Target: META domain-containing protein from *Dyadobacter luteus*; the sequence shown may be one domain of it.

Target sequence: MPQMDFLDASSSGMWHLSELETGPYGNRYWVKANGTAKDIRIILQDGTMLTSDSLQVCCAPKAYKIGNTLKDIPEPAAKYVNPACAVVQCENCSVWEMDLKGDQLIITYCKGEKFKYVRRQ

Starting binder, a nanobody: QVQLQESGGGLVQAGDSLRLSCAASGRTFPLYNMGWFRQAPGKEREFVAGIYAIGGGTHYADFVKGRFTISRDNVKNTVYLQMNSLKPEDTAVYYCAALYYGSVNFYLEDVDYWGQGTQVTVSS

In silico complex, binder last:
Amino acid sequence: MPQMDFLDASSSGMWHLSELETGPYGNRYWVKANGTAKDIRIILQDGTMLTSDSLQVCCAPKAYKIGNTLKDIPEPAAKYVNPACAVVQCENCSVWEMDLKGDQLIITYCKGEKFKYVRRQ
Amino acid sequence: QVQLQESGGGLVQAGDSLRLSCAASGRTFPLYNMGWFRQAPGKEREFVAGIYAIGGGTHYADFVKGRFTISRDNVKNTVYLQMNSLKPEDTAVYYCAALYYGSVNFYLEDVDYWGQGTQVTVSS
């Protein structure tokens, strides 16, 4: 399949966790995340991803994969660097997958964890 | 709600290895950072190792010095602590802990759920 452009889609904005995928291999299902407001992902237009404290997530990837397209993520501006991340040993995984469908964003993290977010203003 | 049950403790000799397991219940287990803490008699409970819910990043206390490895299996809802090169000073009750994944640090006061603990005794 040729690579598709997302002409009217944007991953930037404020995203709240809605569901996570769980269950055994071959029989996965979605579970509500109990609506906690603390799991917010703020995605800036350059791809920098922040948590609710306006600091970059630990182990941030070097790129997002959106369909067959890679979007490179720059080093974060100094004001976004989270010093708590210095003690974290990260996986050798530099790409997270994103699937944007309207106001839903599914992020697939390094170990295949799928989290579904909904857009907020 | 998450419920945690440790197993795999026991009496071993210095230099031996042990593998601790923590069986977790609850559909929201994948939302939790998981950690191991330990408490020796007369001492305060202290952090040993942690593994993050998202991305699988890990954090170890300085005294681990590469001897312990934490891992998790979200299909089996299980957390493991592989402990190698055990020393008598590792003697303690080891506790499994769950912290909601928004906590970057493994502070005692941020633990939402504790297991009942499993005794590890390392003789000289």
């Amino acid at each position: 399949m040729p690579q598709m452009d997302f002409l009217d889609a944007s991953s930037s904005g404020m995203w709240h966790l809605s569901e996570l995928e769980t269950g055994p291999y071959g029989n996965r299902y979605w579970v509500k995340a109990n609506g906690t407001a603390k799991d917010i992902r703020i995605i800036l237009q350059d791809g920098t991803m922040l948590t609710s404290d306006s600091l970059q997530v630990c182990c941030a990837p070097k790129a997002y994969k959106i369909g067959n397209t890679l979007k490179d993520i720059p080093e974060p501006a100094a004001k976004y660097v989270n010093p708590a991340c210095a003690v974290v040993q990260c996986e050798n995984c530099s790409v997270w997958e994103m699937d944007l469908k309207g106001d839903q964003l599914i992020i697939t993290y390094c170990k295949g964890e799928k989290f579904k977010y909904v857009r907020r203003q | 709600q998450v419920q945690l049950q440790e197993s795999g403790g026991g009496l071993v000799q210095a230099g031996d290895s042990l593998r601790l397991s923590c069986a977790a219940s609850g559909r929201t287990f994948p939302l939790y950072n998981m950690g191991w803490f330990r408490q020796a008699p007369g001492k305060e409970r202290e952090f040993v190792a942690g593994i993050y819910a998202i991305g699988g990043g890990t954090h170890y206390a300085d005294f681990v010095k590469g001897r312990f490895t934490i891992s998790r299996d979200n299909v089996k809802n299980t957390v493991y602590l592989q402990m190698n090169s055990l020393k008598p000073e590792d003697t303690a009750v080891y506790y499994c802990a769950a912290l909601y994944y928004g906590s970057v640090n493994f502070y005692l006061e941020d633990v939402d759920y504790w297991g009942q603990g499993t005794q590890v005794t390392v003789s000289s």

The structures and the outcomes below are all computed: each effect is a structure prediction model's estimate of the interface, and none has been tested in the lab.

### Tyr101 to Asn

When Tyr101 to Asn was modeled, the complex with the target was stabilized, by a plain margin. Residues are counted straight along each chain, not by an antibody scheme, which puts 101 in CDR3. The old Tyr packed against the target's Leu17 and Asp39. Asn101 instead packed against the target's Lys38 and hydrogen-bonded to Asp39. A likely reason is polarity: a small amide suits a charged, polar patch better than a large ring does. This swap was carried forward.

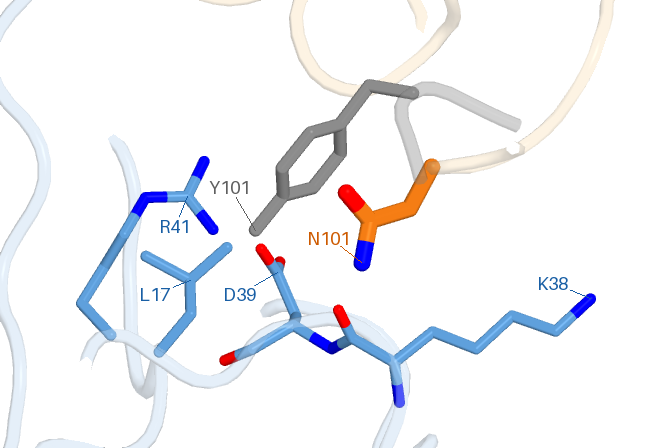
Tyr101 to Asn in close-up, with the old side chain in gray, the new one in orange and target residues Leu17, Lys38, Asp39 and Arg41 in blue. Here and below, any dashes link polar atoms that lie close in one sampled model; a bond that most other predictions lack is treated as absent in the text.

### Gly57 to Ser

Applied to this binder, Gly57 to Ser is predicted to be neutral for binding the target. Gly57 sits in CDR2, where it made only light contact with the target's Cys59, Val88, Gln89 and Cys90. Ser57 kept those light touches and added one to Glu91. Ser is the next small step up from Gly, so it probably fit without disturbing anything, but it formed no firm new contact either. The best design so far kept its Gly.

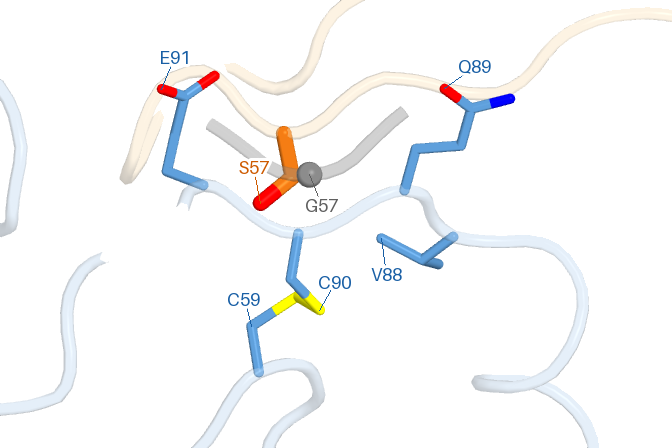
Gly57 to Ser, shown with target residues Cys59, Val88, Gln89, Cys90 and Glu91.

### Leu31 to Tyr, Ala53 to Ser, Asn101 to Asp

This trio, Leu31 to Tyr, Ala53 to Ser and Asn101 to Asp, is worth a look, because it is predicted to impair binding to the target, and by a lot. In CDR1, Leu31 had packed on the target's Leu20 and Ala33. Tyr31 held Leu20, lost Ala33, and picked up Glu21, Glu113 and Phe115, plus a side-chain hydrogen bond to the backbone of Glu21. In CDR2, Ser53 only grazed Glu113. In CDR3, Asp101 formed a salt bridge with Arg41 but gave up Lys38 and the hydrogen bond to Asp39. Placing an acid near the target's own Asp39 may have cost more than the salt bridge returned, though three swaps at once can't be separated. None was kept.

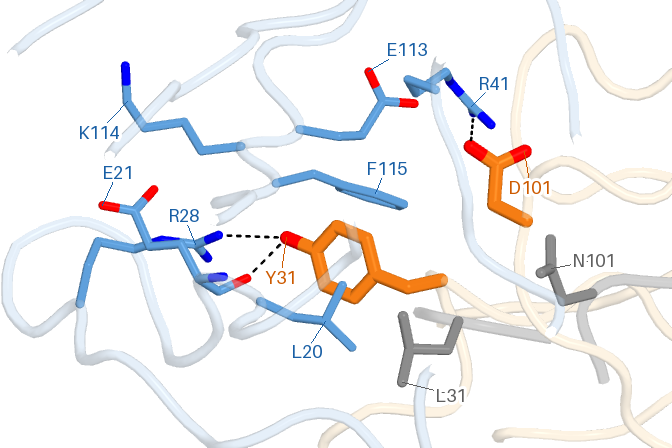
Leu31 to Tyr and Asn101 to Asp, shown with target residues Leu20, Glu21, Arg28, Arg41, Glu113, Lys114 and Phe115.

### Thr58 to Gln, Asn101 to Tyr, Asn105 to Gly

Note re Thr58 to Gln, Asn101 to Tyr and Asn105 to Gly: together they weaken predicted affinity for the target, by a plain margin. Gln58, in CDR2, kept the backbone-to-backbone hydrogen bond with the target's Gln89. Tyr101 packed on Leu17, Asp39, Arg41 and Phe115, but the Asn's hydrogen bond to Asp39 was gone. Gly105 lost a light touch on Ala84, and nearby Val104 let go of both Cys58 and Ala84. Gly has no side chain to offer, which may have loosened that end of CDR3, but the share of each swap is unknown. The best design so far stood.

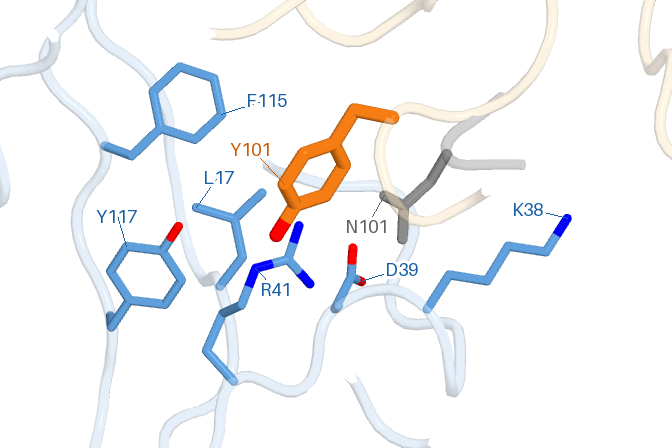
Asn101 to Tyr, shown with target residues Leu17, Lys38, Asp39, Arg41, Phe115 and Tyr117.

### Gly57 to Glu

The model suggests that Gly57 to Glu leaves affinity for the target much lower than before. Gly57 had rested lightly near the target's Cys59, Val88, Gln89 and Cys90. With Glu there, the model could not settle on a reliable placement, so there are no new contacts to interpret. The simplest inference is size: Glu is far bulkier than Gly, and this close-fitting spot may have no room for it. The swap was dropped.

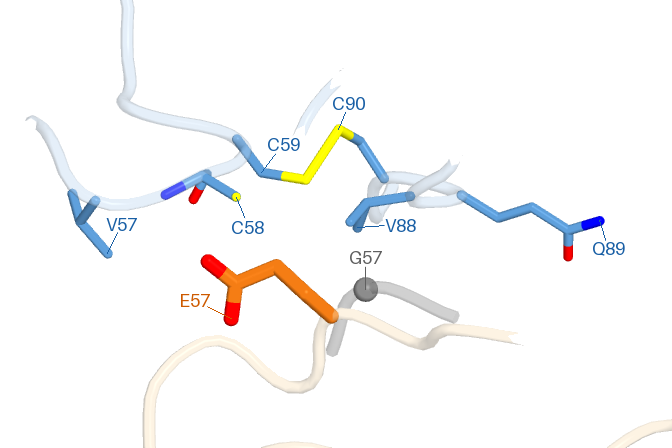
Gly57 to Glu, shown with target residues Val57, Cys58, Cys59, Val88, Gln89 and Cys90.

### Ile54 to Tyr, Thr58 to Glu

Ile54 to Tyr with Thr58 to Glu is likely, relative to the best design so far, highly detrimental to binding the target. Both positions are in CDR2. Ile54 had packed on the target's Tyr109 and Phe115, while Thr58 had shared a backbone-to-backbone hydrogen bond with Gln89. Neither replacement could be positioned with any certainty. Tyr is much larger than Ile and may not fit where Ile sat, but Glu58 could equally be to blame. Neither was carried forward.

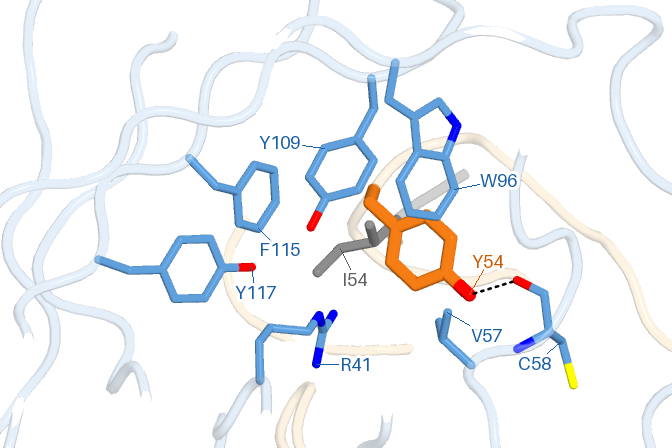
Ile54 to Tyr, shown with target residues Arg41, Val57, Cys58, Trp96, Tyr109, Phe115 and Tyr117.

### Gly55 to Lys, Gly57 to Asn

When Gly55 to Lys and Gly57 to Asn were modeled together, the complex with the target was strongly destabilized. Gly55, also in CDR2, had sat lightly against the target's Glu91, Tyr109 and Cys110, and Gly57 against Cys59, Val88, Gln89 and Cys90. The predicted placement of both new side chains was unreliable. A Lys near Glu91 sounds attractive on charge alone, yet two glycines had given way to larger side chains, and crowding is the likelier explanation. The pair doesn't show which swap mattered more. Both glycines stayed.

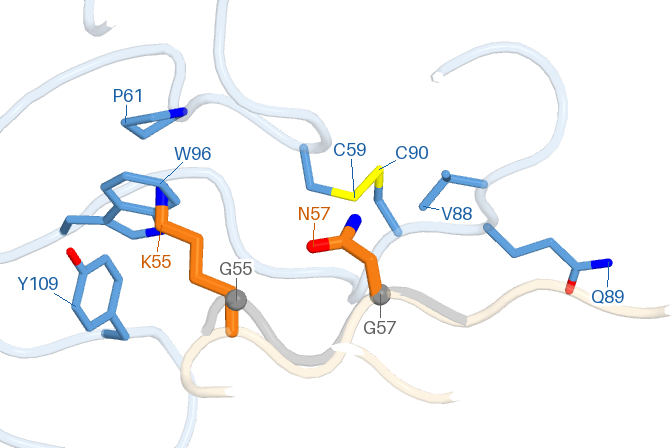
Gly57 to Asn and Gly55 to Lys, laid onto the earlier design's pose, with target residues Cys59, Pro61, Val88, Gln89, Cys90, Trp96 and Tyr109.

### Ile54 to Met, Tyr100 to Phe

Applied to this binder, Ile54 to Met plus Tyr100 to Phe is predicted to be strongly detrimental to binding the target. Met54 kept Ile's packing on the target's Tyr109 and Phe115 and added Arg41. In CDR3, Tyr100 had packed on Asn34 and Thr36, with a side-chain hydrogen bond to the backbone of Asn34. Phe100 kept only Thr36. Phe lacks Tyr's hydroxyl, so it could not keep that hydrogen bond, which may explain part of the drop. Leu31 gained packing on Leu17, with no visible benefit. The best design so far was unchanged.

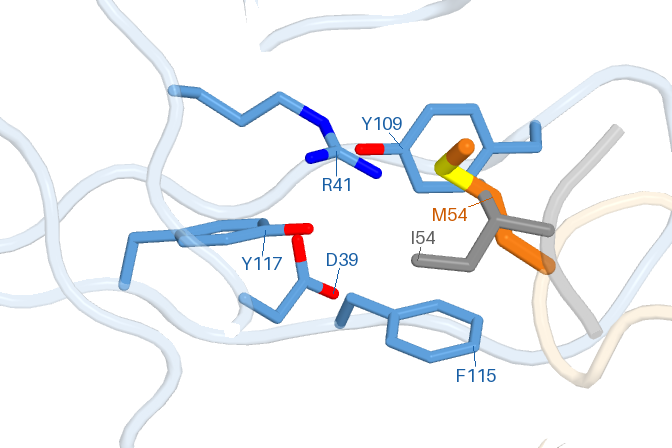
Ile54 to Met, shown with target residues Asp39, Arg41, Tyr109, Phe115 and Tyr117.

### Gly57 to Arg

Gly57 to Arg is worth a look, because it is predicted to impair binding to the target severely. The Gly's light contacts with the target's Cys59, Val88, Gln89 and Cys90 gave way to an Arg with no dependable position. Glu, with the opposite charge, had fared just as badly here, while little Ser had been tolerated. That points to bulk, more than the sign of the charge, as the problem at 57. Gly57 was retained.

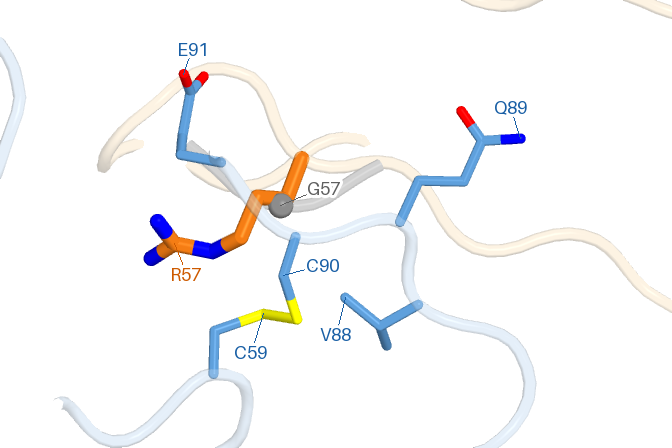
Gly57 to Arg, shown with target residues Cys59, Val88, Gln89, Cys90 and Glu91.

### Arg27 to Met, Thr28 to Gln, Thr58 to Tyr

Note re Arg27 to Met, Thr28 to Gln and Thr58 to Tyr: as a set, they improve predicted affinity for the target, by a plain margin. In CDR1, Met27 lost Arg's packing on the target's Tyr29. Next door, Thr28 had made only light contacts, whereas Gln28 packed on Leu20, Ala33 and Asn34 and hydrogen-bonded to the backbone of Lys32 and Asn34. In CDR2, Tyr58 kept the backbone bond with Gln89 and added packing on Gln89 and Glu91. Elsewhere, Pro30 reached Phe115, Gly56 made a backbone-to-backbone bond with Glu91, and framework Asp73 hydrogen-bonded to Tyr25. Leu31 lost Ala33, and Tyr60 lost Gln89. Longer side chains at 28 and 58 plausibly reached more of the target, but the gain belongs to the set. All three were carried forward.

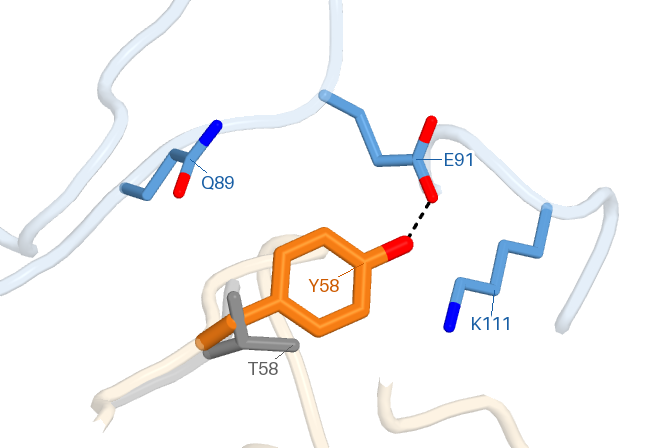
Thr58 to Tyr, shown with target residues Gln89, Glu91 and Lys111.

### Gln28 to Ser, Val104 to Tyr

The model suggests that Gln28 to Ser with Val104 to Tyr leaves affinity for the target about where it was. Ser28 lost Gln's packing and hydrogen bonds, keeping light touches on the target's Val31 and Lys32. In CDR3, Val104 had packed on Ala84. Tyr104 moved to Val57, Cys58 and Val88, with a side-chain hydrogen bond to the backbone of Cys58. Pro30 exchanged Phe115 for Thr22, and Asp73 lost its bond to Tyr25. Perhaps the larger, aromatic Tyr made up for what the short Ser gave away, but the pair can't prove it. The best design so far kept Gln28 and Val104.

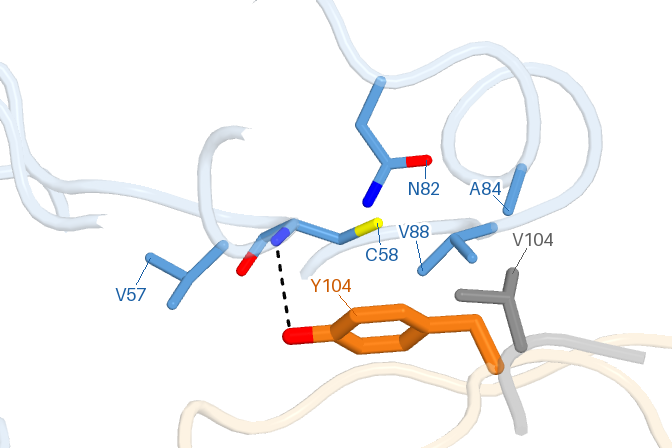
Val104 to Tyr, shown with target residues Val57, Cys58, Asn82, Ala84 and Val88.

### Leu31 to Pro, Tyr100 to Asn, Val104 to Phe

Leu31 to Pro, Tyr100 to Asn and Val104 to Phe are likely, relative to the best design so far, highly detrimental to binding the target as a group. Pro31 packed on the target's Leu17 and Leu20, and Phe104 swapped Ala84 for Val57 and Cys58, so neither lacked contact. Tyr100 had packed on Thr36 and Asp39 and hydrogen-bonded to Asp39. Asn100 bonded to Thr36 and packed on Lys38 instead. Gln28 also lost its hydrogen bonds to the backbone of Lys32 and Asn34. Asn is smaller than Tyr and has no ring, which may have hurt at 100, though the grouping leaves that open. None was kept.

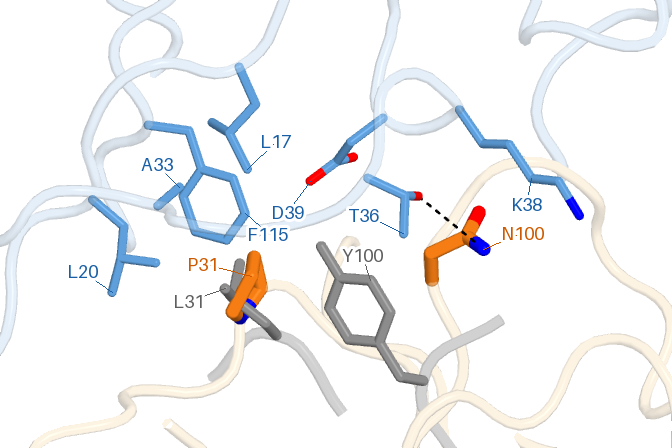
Leu31 to Pro and Tyr100 to Asn, shown with target residues Leu17, Leu20, Ala33, Thr36, Lys38, Asp39 and Phe115.

### Gln28 to Phe, Tyr100 to Asn

When Gln28 to Phe and Tyr100 to Asn were modeled together, the complex with the target was strongly destabilized. Phe28 packed on the target's Leu20, Val31, Lys32 and Ala33, but it can't form the side-chain hydrogen bonds that Gln28 made to the backbone of Lys32 and Asn34. That loss of polarity is one plausible cause. Asn100 is another, since it kept only packing on Lys38 and lost Asp39 altogether. Pro30, Asp73 and Val75 each dropped a contact too. The best design so far held.

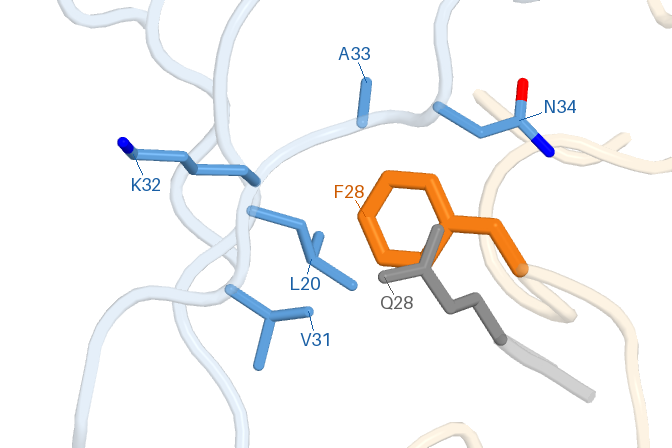
Gln28 to Phe, shown with target residues Leu20, Val31, Lys32, Ala33 and Asn34.

### Gln28 to Phe, Tyr58 to Lys

Applied to this binder, Gln28 to Phe plus Tyr58 to Lys is predicted to be strongly detrimental to binding the target. This time Phe28 packed only on the target's Val31. Lys58 kept the backbone bond with Gln89 but lost Tyr's packing on Gln89 and Glu91, and Gly56 lost its own backbone bond with Glu91. Lys might have been expected to attract Glu91, but no salt bridge appeared. The loss of Tyr's broad aromatic ring may have mattered, alongside the loss of Gln28's polar contacts. Both swaps were dropped.

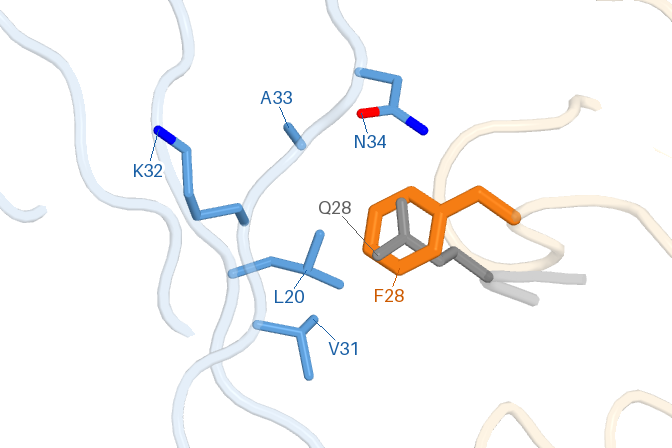
Gln28 to Phe in the variant that also carried Tyr58 to Lys, with target residues Leu20, Val31, Lys32, Ala33 and Asn34.

### Pro30 to Gly, Tyr58 to Asn, Tyr100 to Glu

The set of Pro30 to Gly, Tyr58 to Asn and Tyr100 to Glu is worth a look, because it doesn't noticeably move predicted binding to the target. Gly30 merely brushed the target's Leu20 and Phe115, where Pro had packed on Phe115. Asn58 kept the backbone bond with Gln89 but not the packing. Glu100 hydrogen-bonded to Thr36 and lost Asp39. In return, Leu31 regained Ala33, Ile54 reached Asp39 and Tyr60 returned to Gln89. Those gains may have offset the losses, but the contacts don't clearly explain such an even result. The best design so far stayed in place.

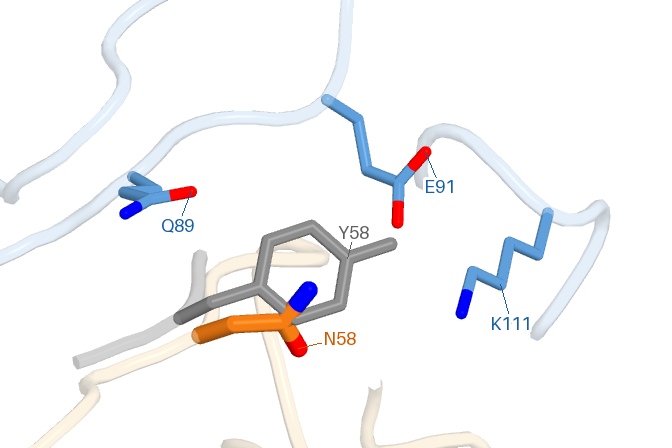
Tyr58 to Asn, shown with target residues Gln89, Glu91 and Lys111.

### Tyr52 to Arg, Ile54 to Thr, Gly56 to Asp

Note re Tyr52 to Arg, Ile54 to Thr and Gly56 to Asp: together they greatly weaken predicted affinity for the target. All three lie in CDR2. Tyr52 had packed on the target's Val88, and Arg52 only skimmed Cys58 and Val88. Thr54 still packed on Tyr109 and Phe115, and Asp56 kept the backbone bond with Glu91. The clearest change was therefore at 52, where a charged side chain is a poor match for greasy Val88. The other two swaps can't be cleared, however. None was carried forward.

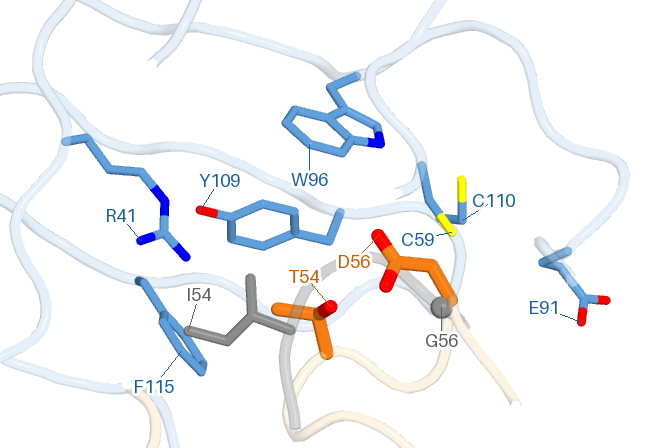
Ile54 to Thr and Gly56 to Asp, shown with target residues Arg41, Cys59, Glu91, Trp96, Tyr109, Cys110 and Phe115.

### Ala53 to His, His59 to Arg

The model suggests that Ala53 to His with His59 to Arg leaves affinity for the target higher than before, by a plain margin. Both positions are in CDR2. Ala53 had lightly touched the target's Glu113, and His53 spread similar light touches over Arg41, Glu113 and Phe115. Arg59 packed on Val87 just as His59 had. The larger His may simply cover more of the surface, but changes this small don't really account for the gain, and the pair doesn't say which swap earned it. Both were carried forward.

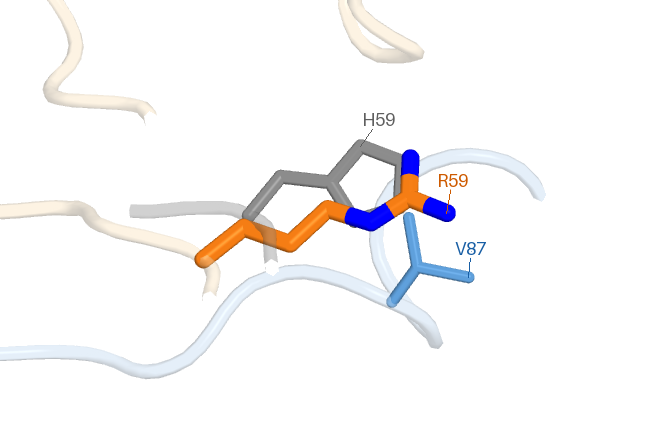
His59 to Arg, shown with target residue Val87.

### Tyr52 to Phe, Gly55 to Leu

Tyr52 to Phe with Gly55 to Leu is likely, relative to the best design so far, detrimental to binding the target, by a plain margin. Phe52 still packed on the target's Val88. Gly55 had lightly touched Cys59, Trp96, Tyr109, Cys110 and Glu113, while Leu55 packed on Val57 instead. Several neighbors gained contacts, including a hydrogen bond from framework Asn74 to Glu113, though Val75 lost Tyr25. Leu's bulk in a spot that had held a bare Gly is the likelier culprit, but Phe52 can't be ruled out. Neither swap was kept.

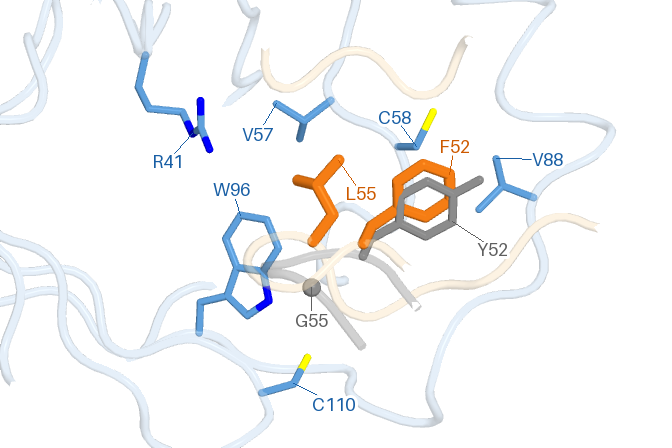
Gly55 to Leu and Tyr52 to Phe, shown with target residues Arg41, Val57, Cys58, Val88, Trp96 and Cys110.

### The overall best

The best design overall was the one carrying Ala53 to His and His59 to Arg on top of Tyr101 to Asn, Arg27 to Met, Thr28 to Gln and Thr58 to Tyr. It was predicted to bind far better than the start, with a confidently modeled interface.

Final binder sequence: QVQLQESGGGLVQAGDSLRLSCAASGMQFPLYNMGWFRQAPGKEREFVAGIYHIGGGYRYADFVKGRFTISRDNVKNTVYLQMNSLKPEDTAVYYCAALYNGSVNFYLEDVDYWGQGTQVTVSS

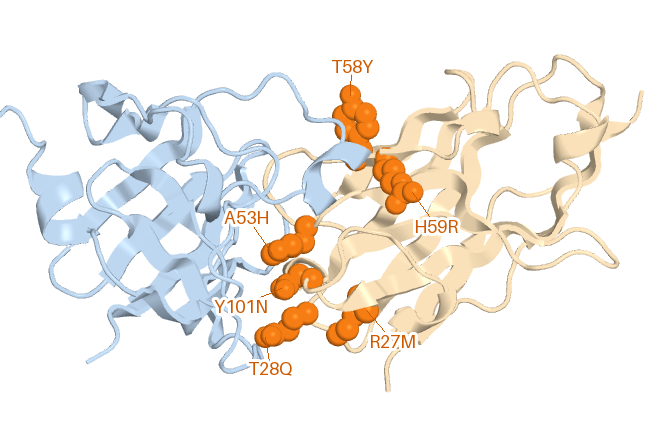
The whole final complex, with the target in pale blue, the binder in pale orange and the side chains that differ from the start as orange spheres.

### What this target wants from a binder

The predictions favor a compact CDR2. Position 57 has the firmest lesson: Gly or Ser was fine, while Glu and Arg each failed alone. Gly55 looks similar, though Lys and Leu there were tried only alongside other swaps. Ile54 suits the target's Tyr109 and Phe115; Tyr, Met and Thr all sat in losing combinations. An aromatic Tyr52 matches Val88, and Arg looks like a poor substitute.

At 58, the backbone bond to Gln89 tolerated several side chains. Tyr arrived in a winning set and Asn in a neutral one, while Gln, Lys and Glu came in losing ones. His53 and Arg59 are favored as a pair.

In CDR1, Leu31 covers Leu20 and Phe115, and a polar Gln28 can reach the backbone of Lys32 and Asn34. Phe28 appeared only in losing pairs, but Ser28 got by alongside Tyr104, so Gln isn't proven essential.

In CDR3, Asn101 beat Tyr on its own, which favors a small polar side chain facing Asp39. Tyr100 is the safer choice beside it: Phe and Asn kept losing company, though Glu was tolerated in one set. Val104 works against Ala84, with Tyr a possible alternative. Above all, avoid bulk at the CDR2 glycines, and be wary of trading polar contacts for greasy ones around 28 and 101.